Interviewer: The target is a bacterial acetyltransferase: MRVWKMDIGEGAIISRSAKLDKTNPRGIHIGKYSVVAFGAAILTHDWVNDRNRDVRIGDNCFIGAHAIILPGVTIGDNCIVSAASVVARDIPAGSLVAGNPARVVESNVKTTHYGIRVRERIEPPESHYVESRNPAEPRQR

The starting antibody Fv, numbered sequentially along each chain, is: VH: EVQLQQSGPELEKPGASVKISCKASGYTFTYYNINWVKQSNGKSLEWIGNIIPVLGIASYNQKFKGRATLTVDKSSSTAYMQLKSLTSEDSAVYYCARSAGGDIPFAYWGQGTTLTVSS VL: DIQMTQSPASLSASVGETVTITCRASKNINKFLAWYQQKQGKSPQLLVYNAKNLLEGVPSRFSGSGSGTQFSLKINSLQPEDFGSYYCQHDFILPLTFGGGTKLEIK

Backbone model:
Amino acid sequence: MRVWKMDIGEGAIISRSAKLDKTNPRGIHIGKYSVVAFGAAILTHDWVNDRNRDVRIGDNCFIGAHAIILPGVTIGDNCIVSAASVVARDIPAGSLVAGNPARVVESNVKTTHYGIRVRERIEPPESHYVESRNPAEPRQR
Amino acid sequence: EVQLQQSGPELEKPGASVKISCKASGYTFTYYNINWVKQSNGKSLEWIGNIIPVLGIASYNQKFKGRATLTVDKSSSTAYMQLKSLTSEDSAVYYCARSAGGDIPFAYWGQGTTLTVSS
Amino acid sequence: DIQMTQSPASLSASVGETVTITCRASKNINKFLAWYQQKQGKSPQLLVYNAKNLLEGVPSRFSGSGSGTQFSLKINSLQPEDFGSYYCQHDFILPLTFGGGTKLEIK
């Protein structure tokens, strides 16, 4: 229904089982080509302080299965939130985070669409190419 | 009442291994990371690493990588730290610790386990 | 890795005095600094998180300040129970690291 007007960017993929907080749906902002995986929760109402606080997720992010994004959190572009993480603070762009509470495990992460990681390689003497998943195989949903 | 109960004191020889336990109670064990901290000479504190119990995934301080192994047993709500190839510099008090919810770091600590490594 | 430099290493003071302990991070850690108190023979106890936030139950005579790379813990009107060791710790990025500690002794 059009009652729930969330700010969902082009190409974003949100799992059917993701829990997007409907008490403040206008406070949910998800960037282009970002993924919210199975069972992840995005909360925009701070029940302890009885106020709404926006959650902003940048472009090309992956929000892992069963992760929880707490009210008022901004996640920069190209971030990977590991499964089961609880994010209680802003996350700089290009971060891999894990745990409860989530902490940055690795900085300067590069991602493409759907938060798929692109690793820069030290150039070999004879050749230069990026290894990626074999796209010829069908994916399971 | 969150409690972290550690195993008792250990006496070991150089080159041996030790496994220290940290049994959690008063909360859902799989919800929070368990961190391990070394205290040398009653003063210096060093973070060894942490483990995410629901996934069994650990992160390590590089200083301890390859010698420390963090594991959990979810059925007994117990975290373990194994340290191998012991030297006298490993003589210390070892703590397990848990964050409080939200953005609060190590609010709950075990009582500590004293390790003595001597020839 | 981020180095935490804590000073002074030891400090003597009398009950009723005000003392300040400082902690410097080798890199910008925003506000993500914690302070712990440890009494002899006991586990560390969290006092302050995110530089300035007192944990519930911590007396208001404790206050934390700072951001970026420079941080302080101030204890006003020292009480007998405040003597012990104090540690800063950044909580910004793994690995987490502690300052070298400050032993606060009764003069």

Designer: Every structure and every change in binding here is a computed prediction, not a measurement.

Interviewer: Quick sanity check on VH L55F: gain, loss, or wash?

Designer: A large predicted loss. VH L55, in CDR-H2, only grazes target A83, yet with phenylalanine there the antibody has no reliable placement on the target. The bulkier, rigid ring may not fit where leucine does.

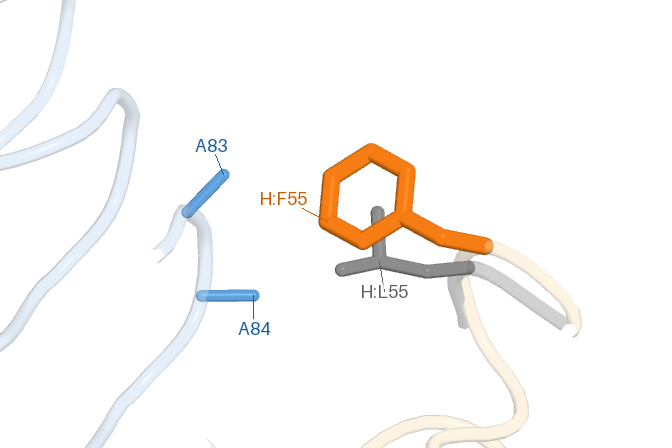
VH L55F near target A83 and A84, with the old side chain gray, the new one orange and target residues blue. Dashes in these pictures mark polar contacts in a single prediction; the text counts only contacts that most of the models share.

Interviewer: Is VH D103S an upgrade over the current lead, still the starting design?

Designer: No, it's predicted to be a steep downgrade. VH D103, in CDR-H3, rests against target R89 and forms salt bridges with target R89 and R103. The serine mutant has no dependable binding mode, probably because a short, neutral side chain cannot balance those arginines.

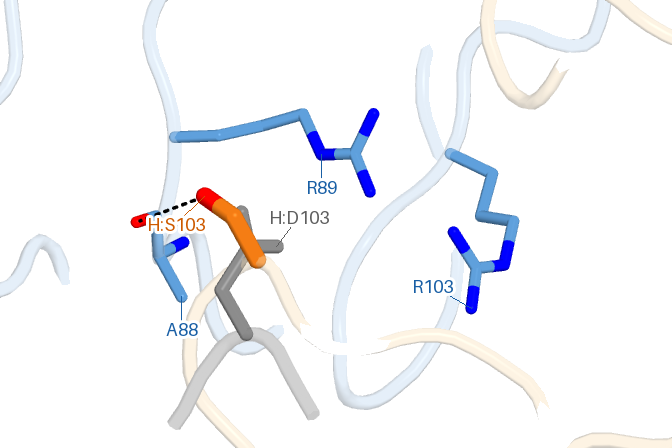
VH D103S with target A88, R89 and R103.

Interviewer: Does binding rise after VL F32L?

Designer: No, predicted binding falls sharply. The ring of VL F32, in CDR-L1, lies against target R89, and with leucine no convincing complex emerges. An aromatic face can attract arginine's flat, charged end, which may be what leucine lacks.

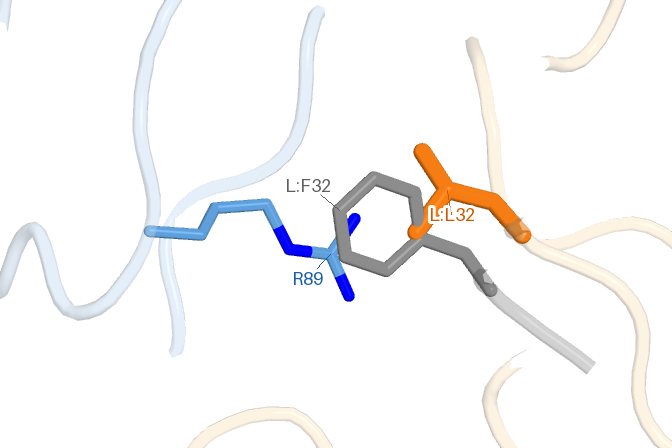
VL F32L with target R89.

Interviewer: How does VH F106M affect the favorability of binding?

Designer: It goes up in the prediction, and this mutant becomes the current lead. Neither residue at this CDR-H3 position keeps a steady contact with the target. Elsewhere, VH S99 gains a hydrogen bond to the backbone of target N100, and the VH D103 backbone gains one to target R103, while the VL D91 backbone loses its bond to that arginine. Flexible methionine may let the loop settle differently.

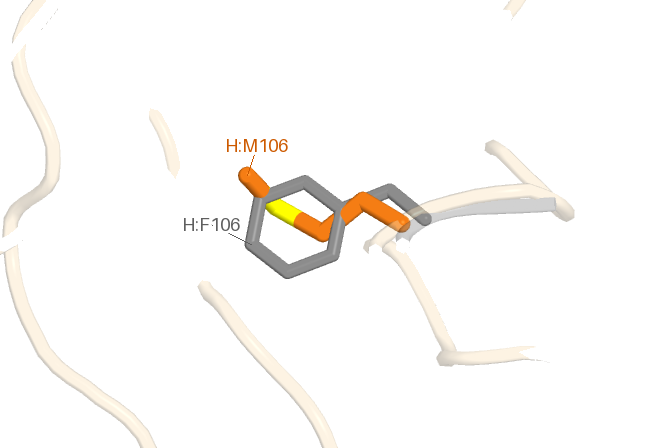
VH F106M, with no target residue near enough to draw.

Interviewer: Any binding penalty from adding VL F92L?

Designer: Yes, a predicted penalty, so phenylalanine stays. Both side chains, in CDR-L3, merely brush target R89 and V104, so the contacts don't explain the drop.

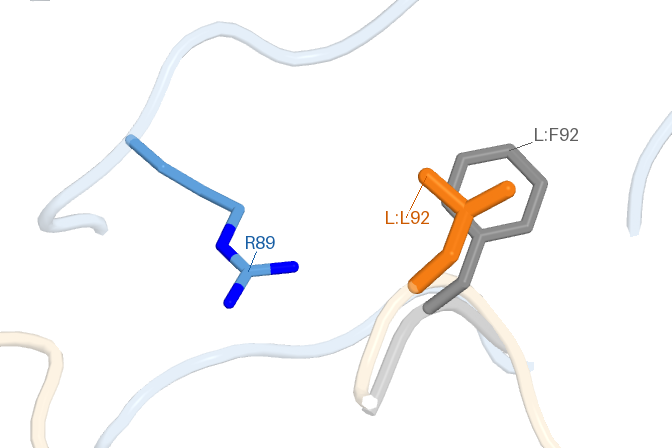
VL F92L with target R89.

Interviewer: Quick question: does VL I93L make the antibody bind better?

Designer: No, it's expected to bind far worse. VL I93, in CDR-L3, sits against target V104, whereas leucine holds no steady contact and the antibody shifts. The backbone hydrogen bond between VL L94 and target V104 disappears, and target R103 loses both its bond to the VH D103 backbone and its packing with VL D91. The two side chains are the same size, so the position of the branch seems to matter.

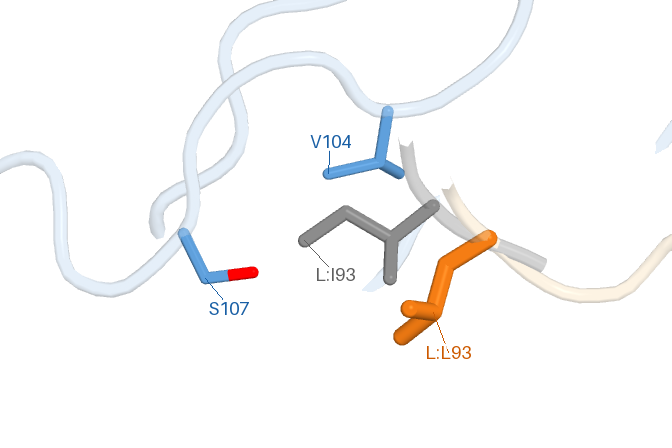
VL I93L with target V104 and S107.

Interviewer: VL L94P: gain, loss, or wash?

Designer: A heavy computed loss. VL L94, also in CDR-L3, leans on target V105 and makes a backbone-to-backbone hydrogen bond with V104 in the same target strand. The proline mutant cannot be placed with confidence. Proline has no amide hydrogen and restricts the backbone, so it probably disrupts that pairing.

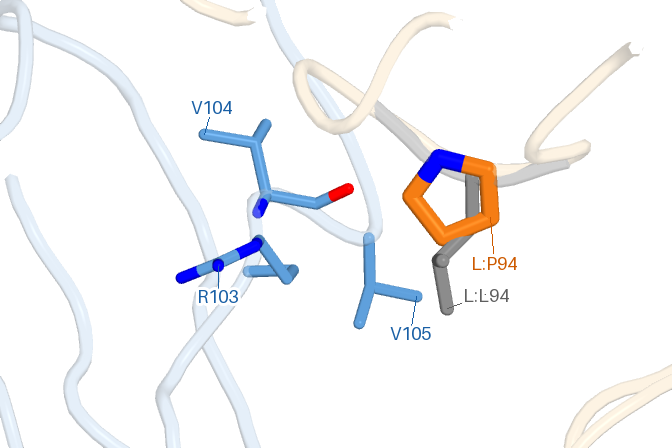
VL L94P overlaid on the earlier design's pose, with target R103, V104 and V105.

Interviewer: Is VH I52T an upgrade over the current lead?

Designer: No, it's modelled as a major downgrade. VH I52, in CDR-H2, covers target A98 and G99. Threonine keeps no lasting contact, the antibody moves, and VH N33 and S99 both lose hydrogen bonds to the backbone of target N100. A smaller, more polar side chain seems a poor cover for that alanine and glycine patch.

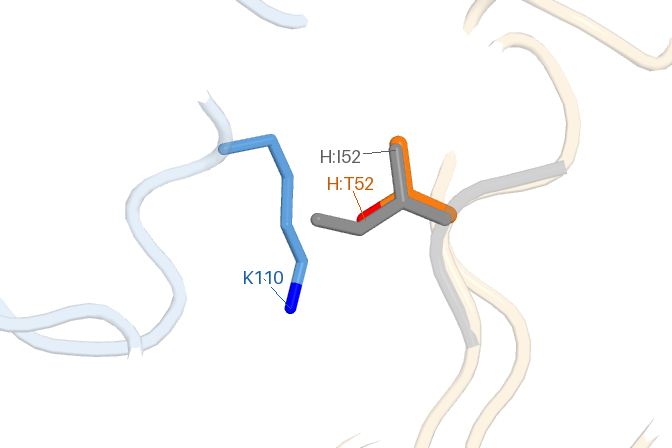
VH I52T with target K110, the old binder overlaid on the new pose.

Interviewer: Tell me whether binding rises after VL N50Y.

Designer: No, it's predicted to fall a long way. VL N50, in CDR-L2, only skims target R89, but tyrosine leaves the binding mode uncertain. The large ring might crowd that arginine, though so light a contact doesn't establish a cause.

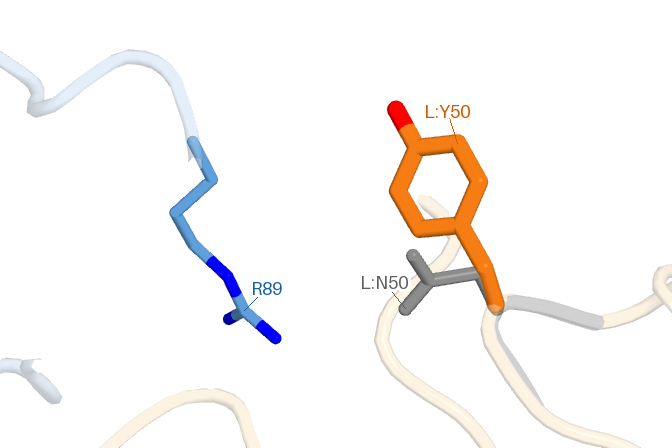
VL N50Y overlaid on the earlier design's pose, with target R89.

Interviewer: What does VL F92Y do to the favorability of binding?

Designer: It's essentially unaffected in the prediction, so the current lead stands. Tyrosine keeps the faint contacts with target R89 and V104 and adds another with target P92, while VH N33 gains a hydrogen bond to the backbone of target P101. Since leucine fares worse here, the aromatic ring may be what counts.

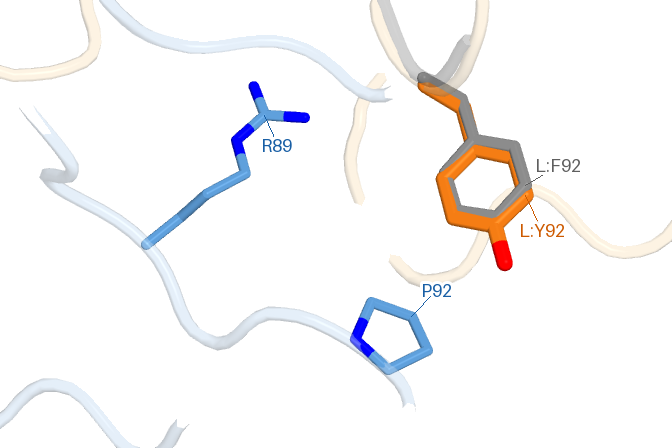
VL F92Y with target R89 and P92.

Interviewer: Any penalty from VL N50S?

Designer: Yes, a severe one is predicted. Asparagine's glancing contact with target R89 gives way to a complex with no trustworthy arrangement. Smaller serine and larger tyrosine both do badly, so crowding alone can't account for this position. Asparagine's particular shape and polarity may matter, but the contacts don't show how.

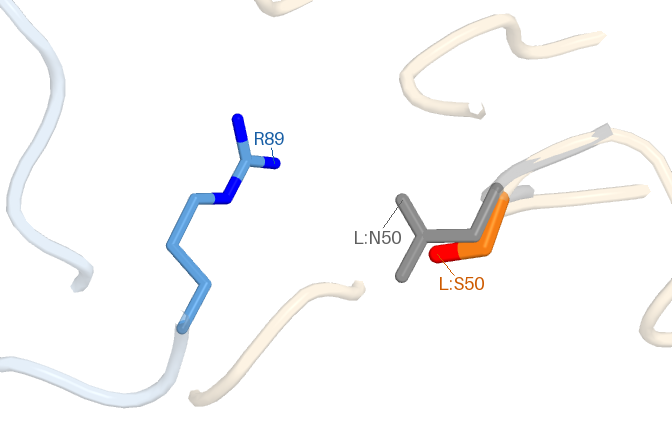
VL N50S overlaid on the earlier design's pose, with target R89.

Interviewer: Does VL F32Y make the antibody bind better?

Designer: No, predicted binding stays about the same, and phenylalanine is kept. Tyrosine lies against target R89 just as phenylalanine does. Alongside the leucine result, that suggests the arginine needs an aromatic face and gains little from a hydroxyl.

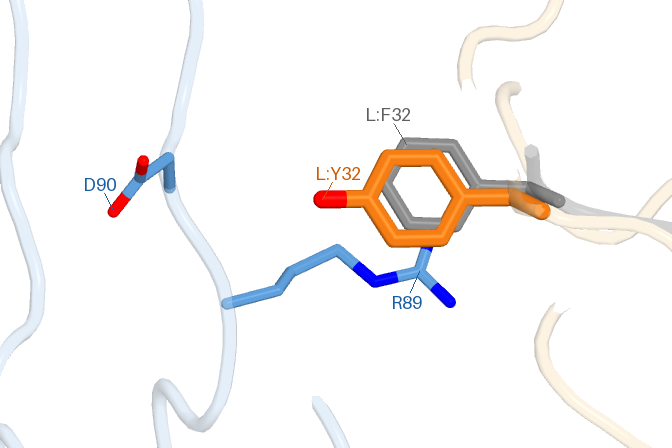
VL F32Y with target R89 and D90.

Interviewer: Quick check on VH D103N: gain, loss, or wash?

Designer: A large loss in predicted binding. In the current lead, VH D103 nestles against target A88 and R89, forms salt bridges with target R89 and R103, and bonds to the latter through its backbone. With asparagine, no reliable complex appears. It is nearly the same size but neutral, like serine, which points to the negative charge as the key feature.

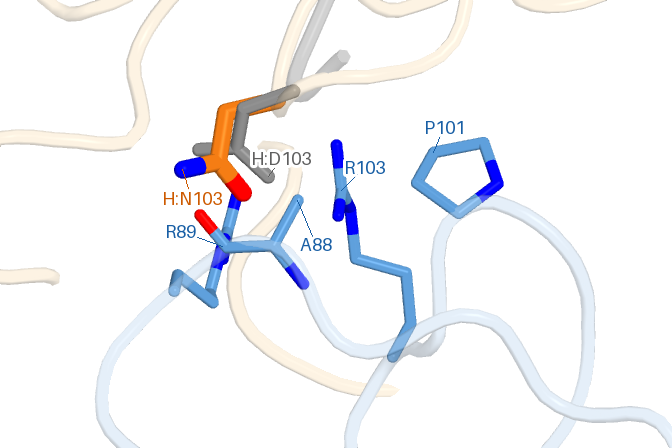
VH D103N overlaid on the earlier design's pose, with target A88, R89, P101 and R103.

Interviewer: Is VH N33T an upgrade over the current lead?

Designer: Yes, it's a predicted upgrade, and it joins VH F106M in the current lead. VH N33, in CDR-H1, rests on target G99 and hydrogen-bonds to the backbone of target N100. Threonine gives up the glycine contact, keeps a bond to that backbone and adds a second through its own main chain. Its compact, branched shape may help the two backbones line up.

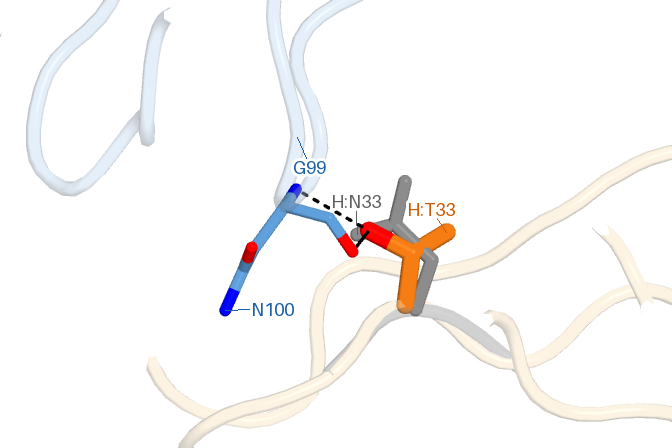
VH N33T with target G99 and N100, the old binder overlaid on the new pose.

Interviewer: On that background, how does VL F92Y affect the favorability of binding?

Designer: It's again about unchanged in the prediction, so the mutation isn't kept. Tyrosine brushes target P92 as well as R89 and V104, and this time the antibody shifts, with no clear benefit.

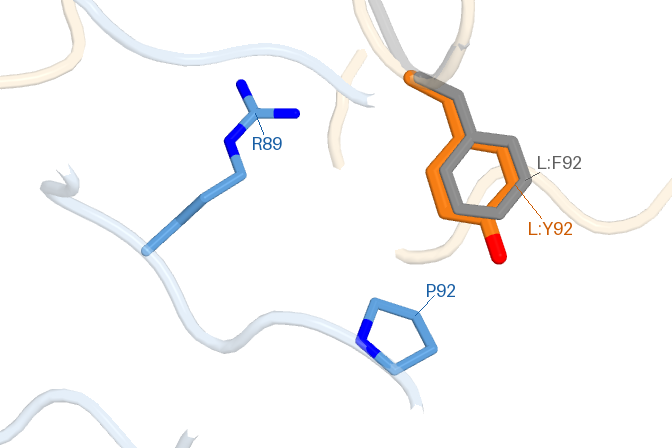
VL F92Y in the design carrying VH T33, with target R89 and P92.

Interviewer: Which design comes out best overall?

Designer: The one with VH N33T and VH F106M, predicted to bind far better than the start, with a confidently modelled interface: VH: EVQLQQSGPELEKPGASVKISCKASGYTFTYYTINWVKQSNGKSLEWIGNIIPVLGIASYNQKFKGRATLTVDKSSSTAYMQLKSLTSEDSAVYYCARSAGGDIPMAYWGQGTTLTVSS VL: DIQMTQSPASLSASVGETVTITCRASKNINKFLAWYQQKQGKSPQLLVYNAKNLLEGVPSRFSGSGSGTQFSLKINSLQPEDFGSYYCQHDFILPLTFGGGTKLEIK

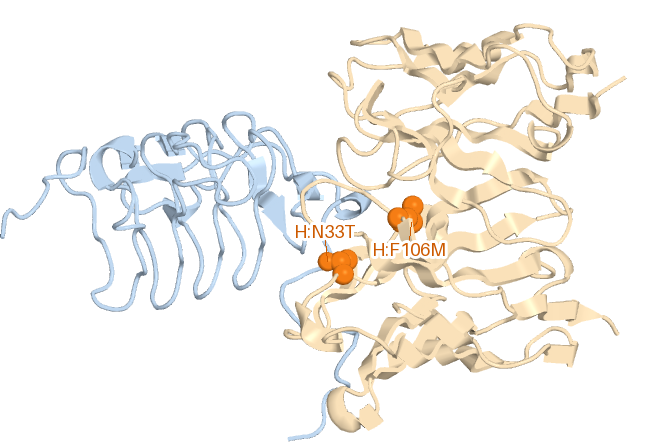
The whole final complex, with the target pale blue, the binder pale orange and the side chains that differ from the start as orange spheres.

Interviewer: So what does this target want from a binder?

Designer: The predictions favor negative charge facing target R89 and R103, supplied by VH D103 and VL D91, although no mutant tests the latter. They also favor an aromatic ring, phenylalanine or tyrosine, at VL 32 against target R89.

Along the target strand, they favor VL I93 against V104, and VL L94 pairing with the V104 backbone while touching V105. Across target A98 to P101, they favor hydrophobic cover from VH I52 and hydrogen bonds to target N100 from VH T33, VH S99 and the VH Y31 backbone. VH L55 ends up seated against target A83. Where direct contact is faint or absent, they prefer methionine at VH 106, asparagine at VL 50 and an aromatic residue at VL 92.

They argue against neutralizing VH D103, removing the ring at VL 32, or placing proline at VL 94 or threonine at VH 52. Even mild-looking hydrophobic swaps, VL I93L and VH L55F, carry large predicted costs, so shape appears to matter as much as chemical class.